# Design review of a minibinder against 5'-deoxynucleotidase

The target is a 5'-deoxynucleotidase from the Microgenomates group.

Target sequence: MKAFYDKIVKIKHTKRQGWLDRGLDSDTIGSHVFGAMNIGWYLSSLEKVDPNKVVTMLLVHDLVMAEIEDITPSSGKYKIKKDLEEVAKLKVSESLPKELSKNYLLLFDEFQKMETVEAQVAREADKLETLFQGEVYEEKTDKNLLDEFLSTYKGIFKTKHGKKLFDEIKLRHNQKYDTKS

Starting binder sequence: HKPDDEEDERAYRRIQNVKNTLSGEELIKELMDFVKNHPELRKRLEQLIEHNNGGDLHIVGIAFLAYLYYYHPDEFDRFIKILDKKADKKELNR

Backbone model:
Amino acid sequence: MKAFYDKIVKIKHTKRQGWLDRGLDSDTIGSHVFGAMNIGWYLSSLEKVDPNKVVTMLLVHDLVMAEIEDITPSSGKYKIKKDLEEVAKLKVSESLPKELSKNYLLLFDEFQKMETVEAQVAREADKLETLFQGEVYEEKTDKNLLDEFLSTYKGIFKTKHGKKLFDEIKLRHNQKYDTKS
Amino acid sequence: HKPDDEEDERAYRRIQNVKNTLSGEELIKELMDFVKNHPELRKRLEQLIEHNNGGDLHIVGIAFLAYLYYYHPDEFDRFIKILDKKADKKELNR
């Protein structure tokens, strides 16, 4: 339990690199996970998808950030990020009892593969949390922060409710900054 | 910054070259020989192989190369040099 909780402590206190890169006093990986889990519960309930699986998948999806840095698209390491996560997930699993280790790896692998509807809803919730948090930061700082995220996440949203929320965020952002993207 | 990004890009190109030059089986054989006297590295490679559960061995080998670059860059460089030396020797013997 101690080795596992040490990883939890690390992600509770690790700032998110994407916001740091934009000059912000970022929230943490742990706070992002909390937000993503709540959005995952919201989306899975509306999409009639198993919310327990979606929420649990989101609960564990960023534990690998206790083992590797938060690699963003602008990083020179971005092309190897998934390869690094293959080893990082095994390092996380070592801090768990064998039965939980196996369950963790199944959840993580499903999230990464994006082949199930649960993984798709989880991915959408994960990215929507970033966008909603970005709206909070735009409001607080009066900076245009979302253009790159909205561009990067274009085409990711496949569920009815995920697409609706994405389109609503995009519309609010465009109205605030008078952009046509 | 730019020097770190350039080094990262070179490492990525080396990893891609290995992927395109060796089969997954050949790569794992070379890696297992490389780590045979490195207990920690051997443990990591064996864990990756076991988790792969008979899947694509390229996935295992490439993940282990990325791991070496990130955590053990001197070992990464040594392994790449070993592969380059074997490729050069193979070219000369043809």

All structures and binding effects described here are computed predictions, and none has been measured.

## Round 1: Arg44Phe/Tyr71Asp

The Arg44Phe/Tyr71Asp variant of the binder is predicted to lose much of its affinity, so the starting design remains the baseline. Arg44, on binder helix 3, lies against target Lys91 and forms a salt bridge with target Glu94. Phenylalanine keeps the packing but has no charge to offer. On helix 4, Tyr71 hydrogen-bonds to the backbone of target Glu67, whereas Asp71 only grazes target Lys91. The lost salt bridge is a plausible cost, though the replacements are not tested separately.

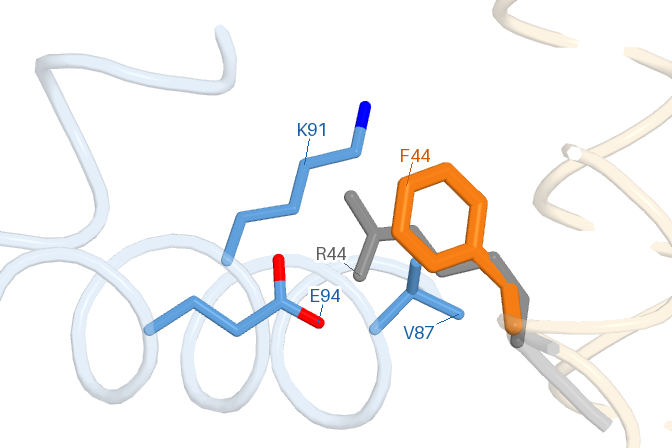
Arg44Phe beside target Val87, Lys91 and Glu94, with the old side chain gray, the new one orange and the target's residues blue. Here and below, any dashes link polar atoms that lie close in one sampled model; the text goes by what most predictions agree on, which may be fewer bonds.

## Round 2: Asp8Phe/Tyr70Val

Asp8Phe/Tyr70Val is modelled as a worse binder than the baseline and is set aside. Tyr70, on binder helix 4, contacts target Ile68, Glu69, Lys77 and Leu84 and hydrogen-bonds to the Glu69 backbone. The short valine reaches only Leu84. On helix 1, Phe8 adds contact with target Ile80 but gives up Asp8's salt bridge to target Lys77. The added nonpolar contact apparently cannot repay these losses.

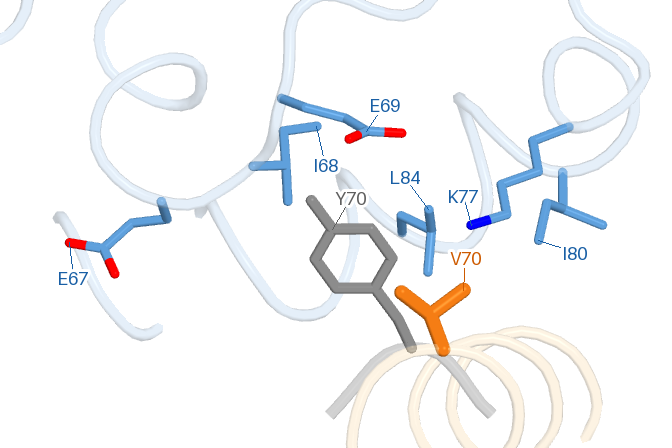
Tyr70Val among target Ile68, Glu69, Lys77 and Leu84.

## Round 3: Ala66Gln/Tyr67Thr

Ala66Gln/Tyr67Thr seems to diminish predicted affinity sharply, and the baseline stands. On binder helix 4, Ala66 nestles against target Ile80, Asp83 and Leu84, while Tyr67 covers target Val87. The variant cannot be placed reliably, so its contacts are unknown. Glutamine may crowd a space suited to a methyl group, and threonine may cover Val87 poorly.

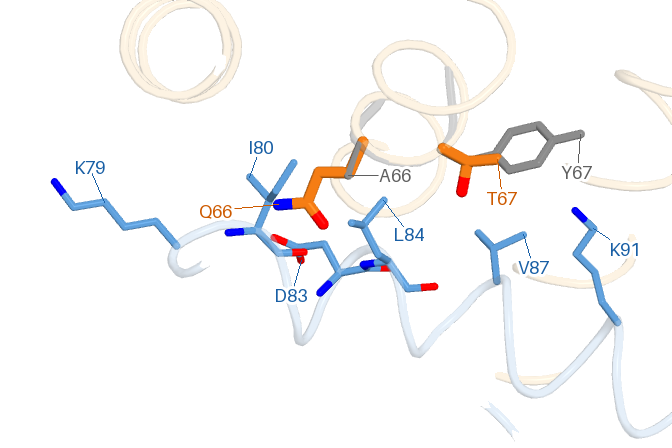
Ala66Gln/Tyr67Thr laid onto the baseline pose, near target Ile80, Asp83, Leu84 and Val87.

## Round 4: Tyr70His/Tyr71Phe

In the Tyr70His/Tyr71Phe variant, the binder's computed hold on the target is weaker, and neither replacement is kept. His70 hydrogen-bonds to target Lys77 and still meets Leu84, but loses target Ile68 and Glu69. Phe71 rests on Ile68 and lacks a hydroxyl for the backbone of target Glu67. The salt bridge from binder Asp8 also disappears. Poorer polar anchoring to this target loop may explain the decline.

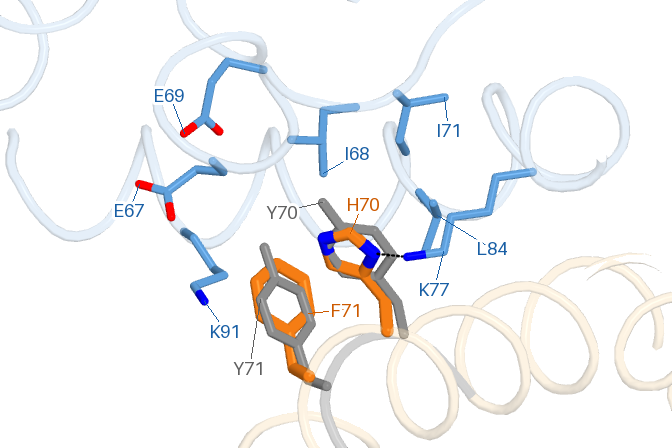
Tyr70His/Tyr71Phe with target Glu67, Ile68, Glu69, Lys77 and Leu84.

## Round 5: Asp8Glu/Arg44Leu

The Asp8Glu/Arg44Leu variant suffers a large loss of predicted affinity and is dropped. Binder Glu8 retains the negative charge and touches target Lys77, yet forms no salt bridge, suggesting that length matters here. Binder Leu44 meets target Val87 in place of Lys91 and Glu94. Losing the charge pairs on helices 1 and 3 together is a likely cause.

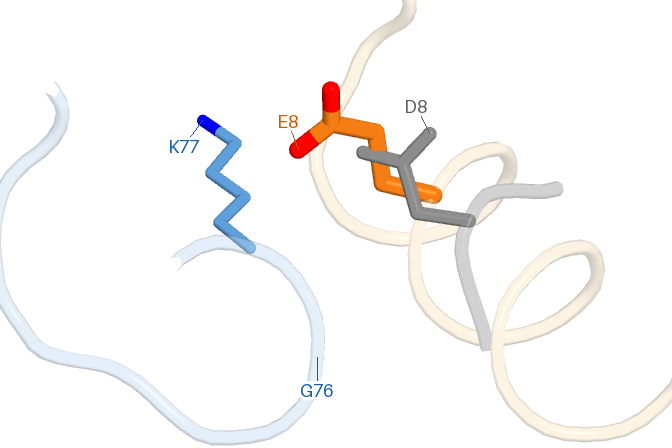
Asp8Glu next to target Gly76 and Lys77.

## Round 6: Arg44Met/Tyr67Gln

Arg44Met/Tyr67Gln is expected to bind far worse than the baseline, which stays in place. Binder Met44 and Gln67 both contact target Val87, but methionine cannot reproduce arginine's pairing with target Glu94. Farther along helix 3, His51 loses its hydrogen bonds to target Lys89 and Asp109. A long, flexible side chain at position 44 appears insufficient without the charge, although removing the Tyr67 ring may also contribute.

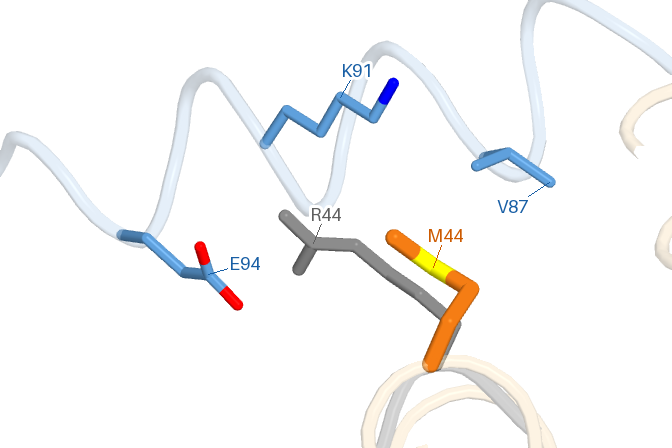
Arg44Met with target Val87, Lys91 and Glu94.

## Round 7: Ala63Lys/Tyr69Arg

Ala63Lys/Tyr69Arg appears to cut modelled affinity severely and is not carried forward. In the baseline's helix 4, Ala63 sits against target Asp83 and Glu86, and Tyr69 against target Ile80. No dependable pose emerges for the variant. Lysine complements the nearby acids in charge but may be too bulky, while arginine may suit Ile80 less well than an aromatic ring does.

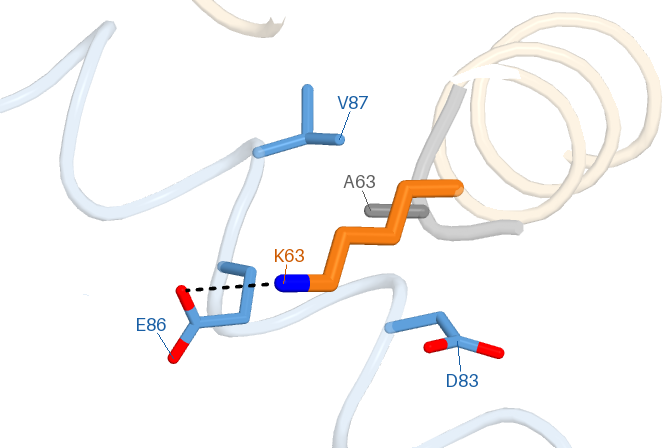
Ala63Lys near target Asp83, Glu86 and Val87.

## Round 8: Leu48Lys/Ala63Ser

With Leu48Lys/Ala63Ser, the binder's predicted hold is far weaker, leaving the baseline unchanged. Leu48, on binder helix 3, fits against target Glu86, Val87 and Leu90, and binder Ala63 shares Glu86. The variant's placement is uncertain, but putting a charge against valine and leucine is probably costly. Serine adds further polarity nearby.

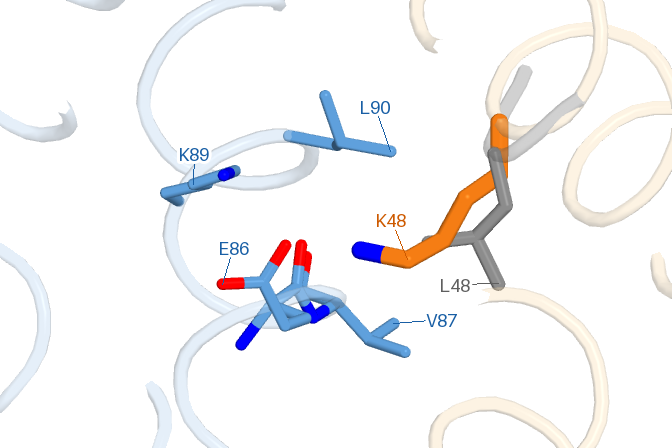
Leu48Lys laid onto the baseline pose, beside target Glu86, Val87, Lys89 and Leu90.

## Round 9: Asp5His/His51Val

The Asp5His/His51Val variant loses a great deal of computed affinity and is discarded. Binder His51 combines packing against target Leu90 and Leu105 with hydrogen bonds to target Lys89 and Asp109. Valine, shorter and nonpolar, retains only Leu90. On helix 1, His5 touches target Gly76 without the backbone hydrogen bond that Asp5 makes. Either loss could matter, with the more extensive change at position 51.

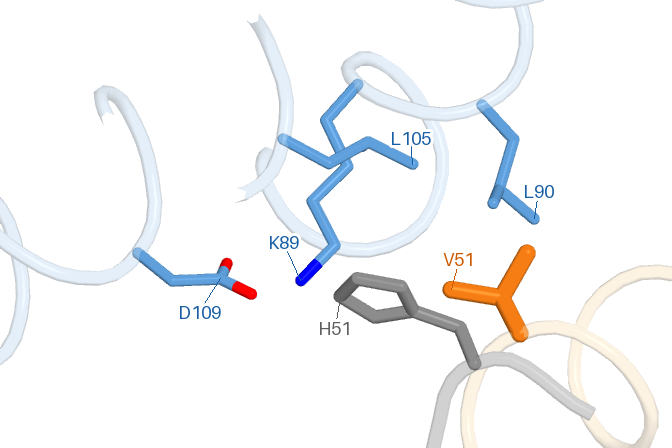
His51Val among target Lys89, Leu90, Leu105 and Asp109.

## Round 10: Ile62Met/Tyr71Asp

Ile62Met/Tyr71Asp is predicted to be a better binder than the baseline and takes its place. Binder Asp71 trades the hydrogen bond to target Glu67 for a salt bridge with target Lys91. Position 62, also on helix 4, only brushes target Asp83 before and after, so the new charge pair is the likelier explanation. In round 1, alongside Phe44, the same aspartate forms no such bridge, which suggests that its value depends on its neighbours.

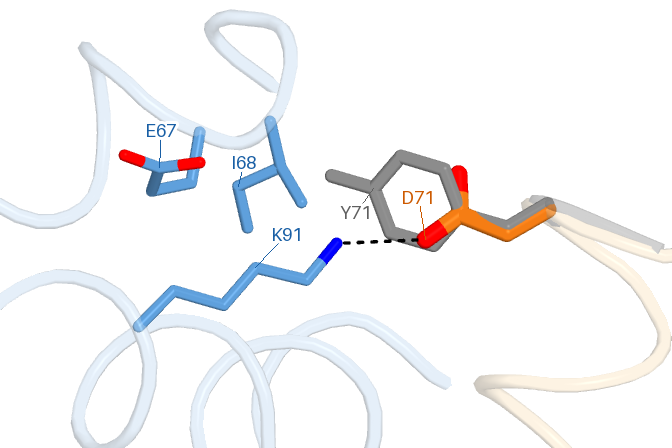
Tyr71Asp with target Glu67, Ile68 and Lys91.

## Round 11: Asp5Lys/Gly55Lys

Asp5Lys/Gly55Lys seems to enhance modelled affinity, and both replacements join the baseline. Binder Lys5 hydrogen-bonds to the backbone of target Ser74, where Asp5 uses Gly76. Lys55, in a binder loop, makes no lasting target contact. Elsewhere, binder Ala63 regains the contact with target Asp83 lost in round 10, and Tyr70 adds a hydrogen bond to target Glu69. The benefit may come from better overall seating and cannot be assigned to either lysine.

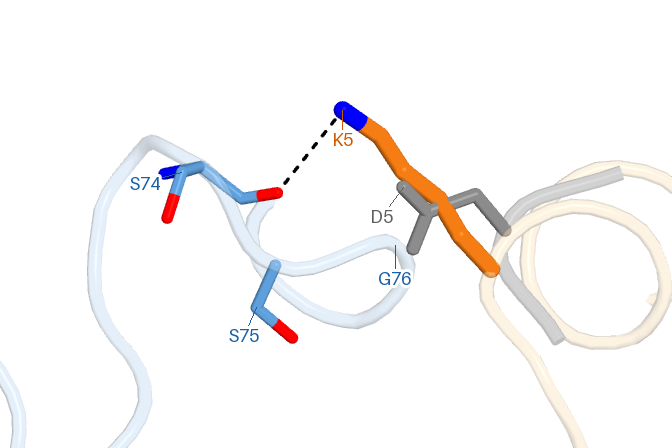
Asp5Lys beside target Ser74, Ser75 and Gly76.

## Round 12: His51Gln/Met62Glu

In the His51Gln/Met62Glu variant, the expected hold on the target is much weaker, so the baseline is retained. Binder Gln51 preserves the hydrogen bond to target Asp109, but loses the one to Lys89 and the ring's contacts with Leu90 and Leu105. Binder Glu62 brings a negative charge close to target Asp83. Reduced packing and charge repulsion may both contribute.

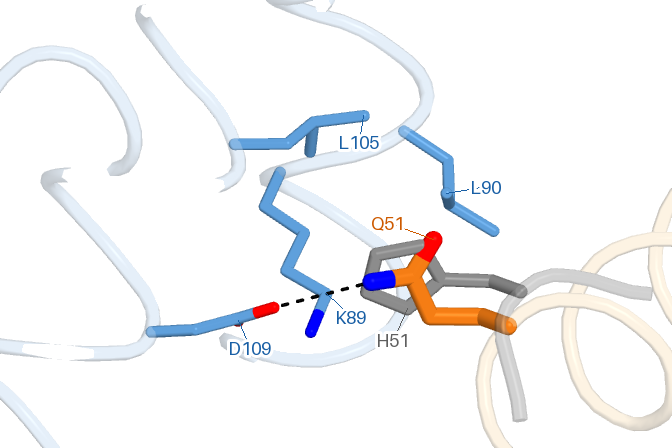
His51Gln with target Lys89, Leu90, Leu105 and Asp109.

## Round 13: Ile15Met/Asn53Lys

The Ile15Met/Asn53Lys variant gains predicted affinity and becomes the baseline. On binder helix 1, Ile15 scarcely reaches target Ile80, whereas the longer, unbranched methionine settles against it. Binder loop position 53 has no persistent target contact with either side chain. Fuller coverage of Ile80 is the simplest reading, though an indirect effect of Lys53 remains possible.

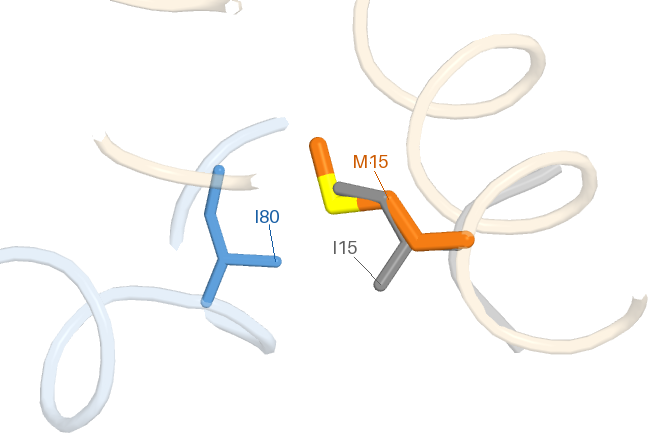
Ile15Met next to target Ile80.

## Round 14: Glu9Ile/Lys43Gly

Glu9Ile/Lys43Gly is computed to bind about as well as the baseline and is not adopted. Binder Glu9 pairs with target Lys79 in the starting design, but in this baseline it merely skims target Gly76, as does Ile9. On helix 3, Gly43 removes only a marginal contact with target Glu94. Both positions appear peripheral in this setting.

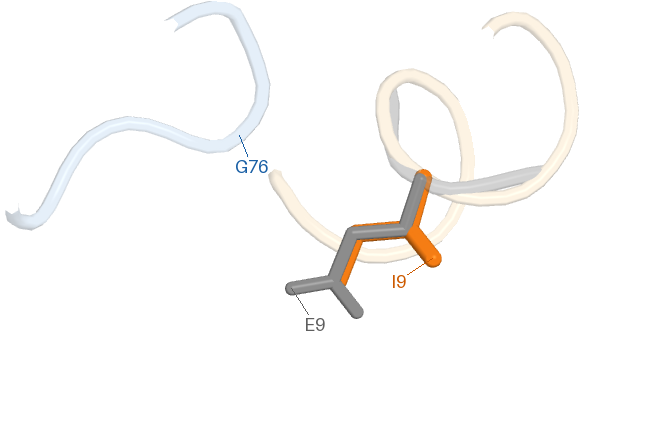
Glu9Ile near target Gly76.

## Round 15: Met15Asp/Leu48Lys

Met15Asp/Leu48Lys seems to diminish predicted affinity greatly, and the baseline stands. The replacements put charges where binder Met15 meets target Ile80 and where Leu48 meets target Val87 and Leu90. As with Lys48 in round 8, no reliable pose results. These surfaces probably need nonpolar partners, although neither replacement is tested alone.

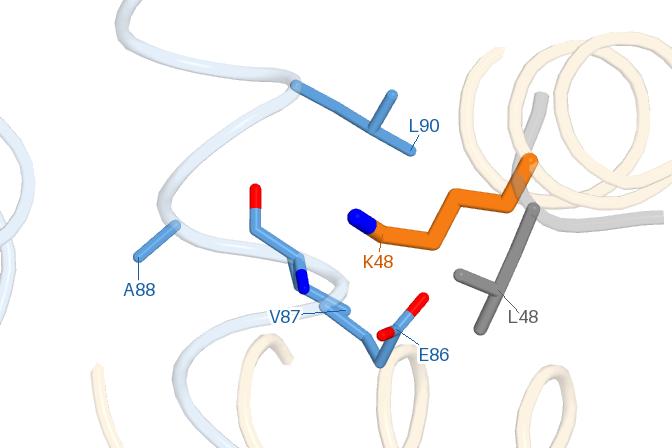
Leu48Lys laid onto the baseline pose, with target Glu86, Val87, Ala88 and Leu90.

## Round 16: Val60Ala/Asp71Glu

With Val60Ala/Asp71Glu, the binder's modelled hold is essentially unchanged, and the baseline is kept. Binder Glu71 maintains the salt bridge to target Lys91, suggesting that either acid serves. Position 60, also on helix 4, makes no sustained target contact in either form. A hydrogen bond appears between binder Asn52 and target Glu86, without evident net benefit.

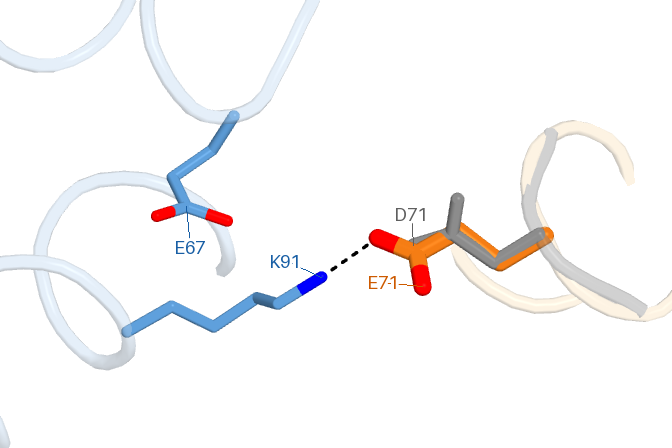
Asp71Glu with target Glu67 and Lys91.

## Round 17: Ala63Lys/Tyr70Thr

The Ala63Lys/Tyr70Thr variant shows a steep loss of predicted affinity and is set aside. Binder Lys63 forms a salt bridge with target Glu86, but Thr70 keeps only target Leu84, giving up Ile68, Lys77 and the hydrogen bonds to Glu69. Binder Arg44, Leu48 and Ala66 also lose some packing. The new bridge apparently cannot offset the missing tyrosine, and lysine's bulk may itself disturb the fit.

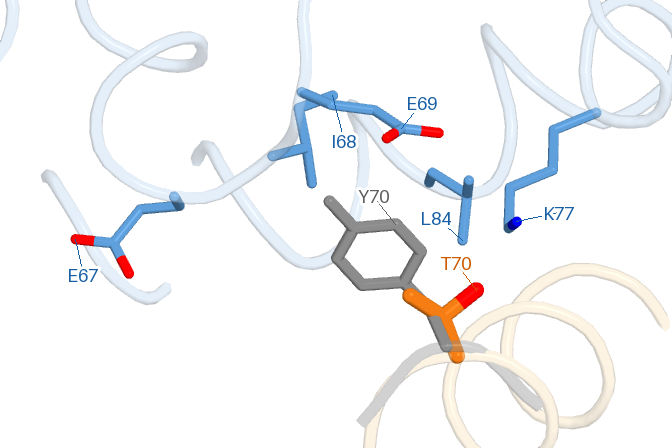
Tyr70Thr among target Ile68, Glu69, Lys77 and Leu84.

## Asp5Lys/Ile15Met/Asn53Lys/Gly55Lys/Ile62Met/Tyr71Asp

The best design of the series combines the replacements from rounds 10, 11 and 13. It is predicted to bind far better than the starting design, and its interface is modelled with confidence.

Final binder sequence: HKPDKEEDERAYRRMQNVKNTLSGEELIKELMDFVKNHPELRKRLEQLIEHNKGKDLHIVGMAFLAYLYYDHPDEFDRFIKILDKKADKKELNR

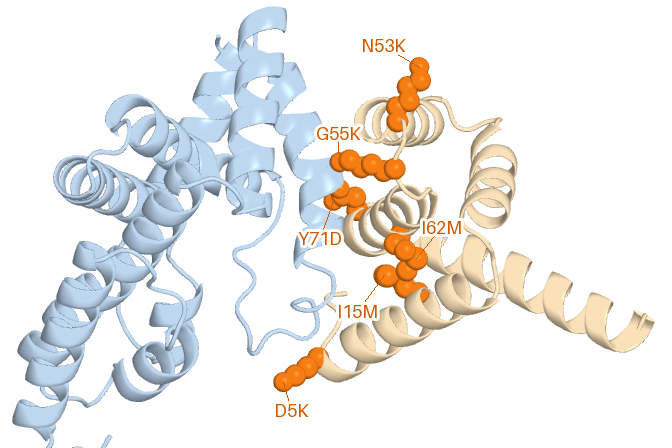
The final complex, with the target pale blue, the binder pale orange and side chains that differ from the start as orange spheres.

## What the predictions favor

Because the replacements come in pairs, preferences at single positions are inferences. The predictions favor close nonpolar coverage of target Ile80, Leu84, Val87 and Leu90. The binder supplies this with methionine at 15, leucine at 48 and tyrosine at 67, while small alanines at 63 and 66 let helix 4 approach closely. Binder Tyr70 and His51 flank this core with rings that both pack and hydrogen-bond.

Around the core, the predictions favor matched charges: binder Asp8 with target Lys77, binder Arg44 with target Glu94, and either acid at binder position 71 with target Lys91. Binder Lys5 suits the target backbone at Ser74, and binder positions 9, 43 and 60 appear tolerant.

They disfavor removing the charge at binder position 44, shrinking Tyr70, replacing the His51 ring, adding bulk at 63 or 66, introducing charge at 15 or 48, and placing an acid at 62 beside target Asp83.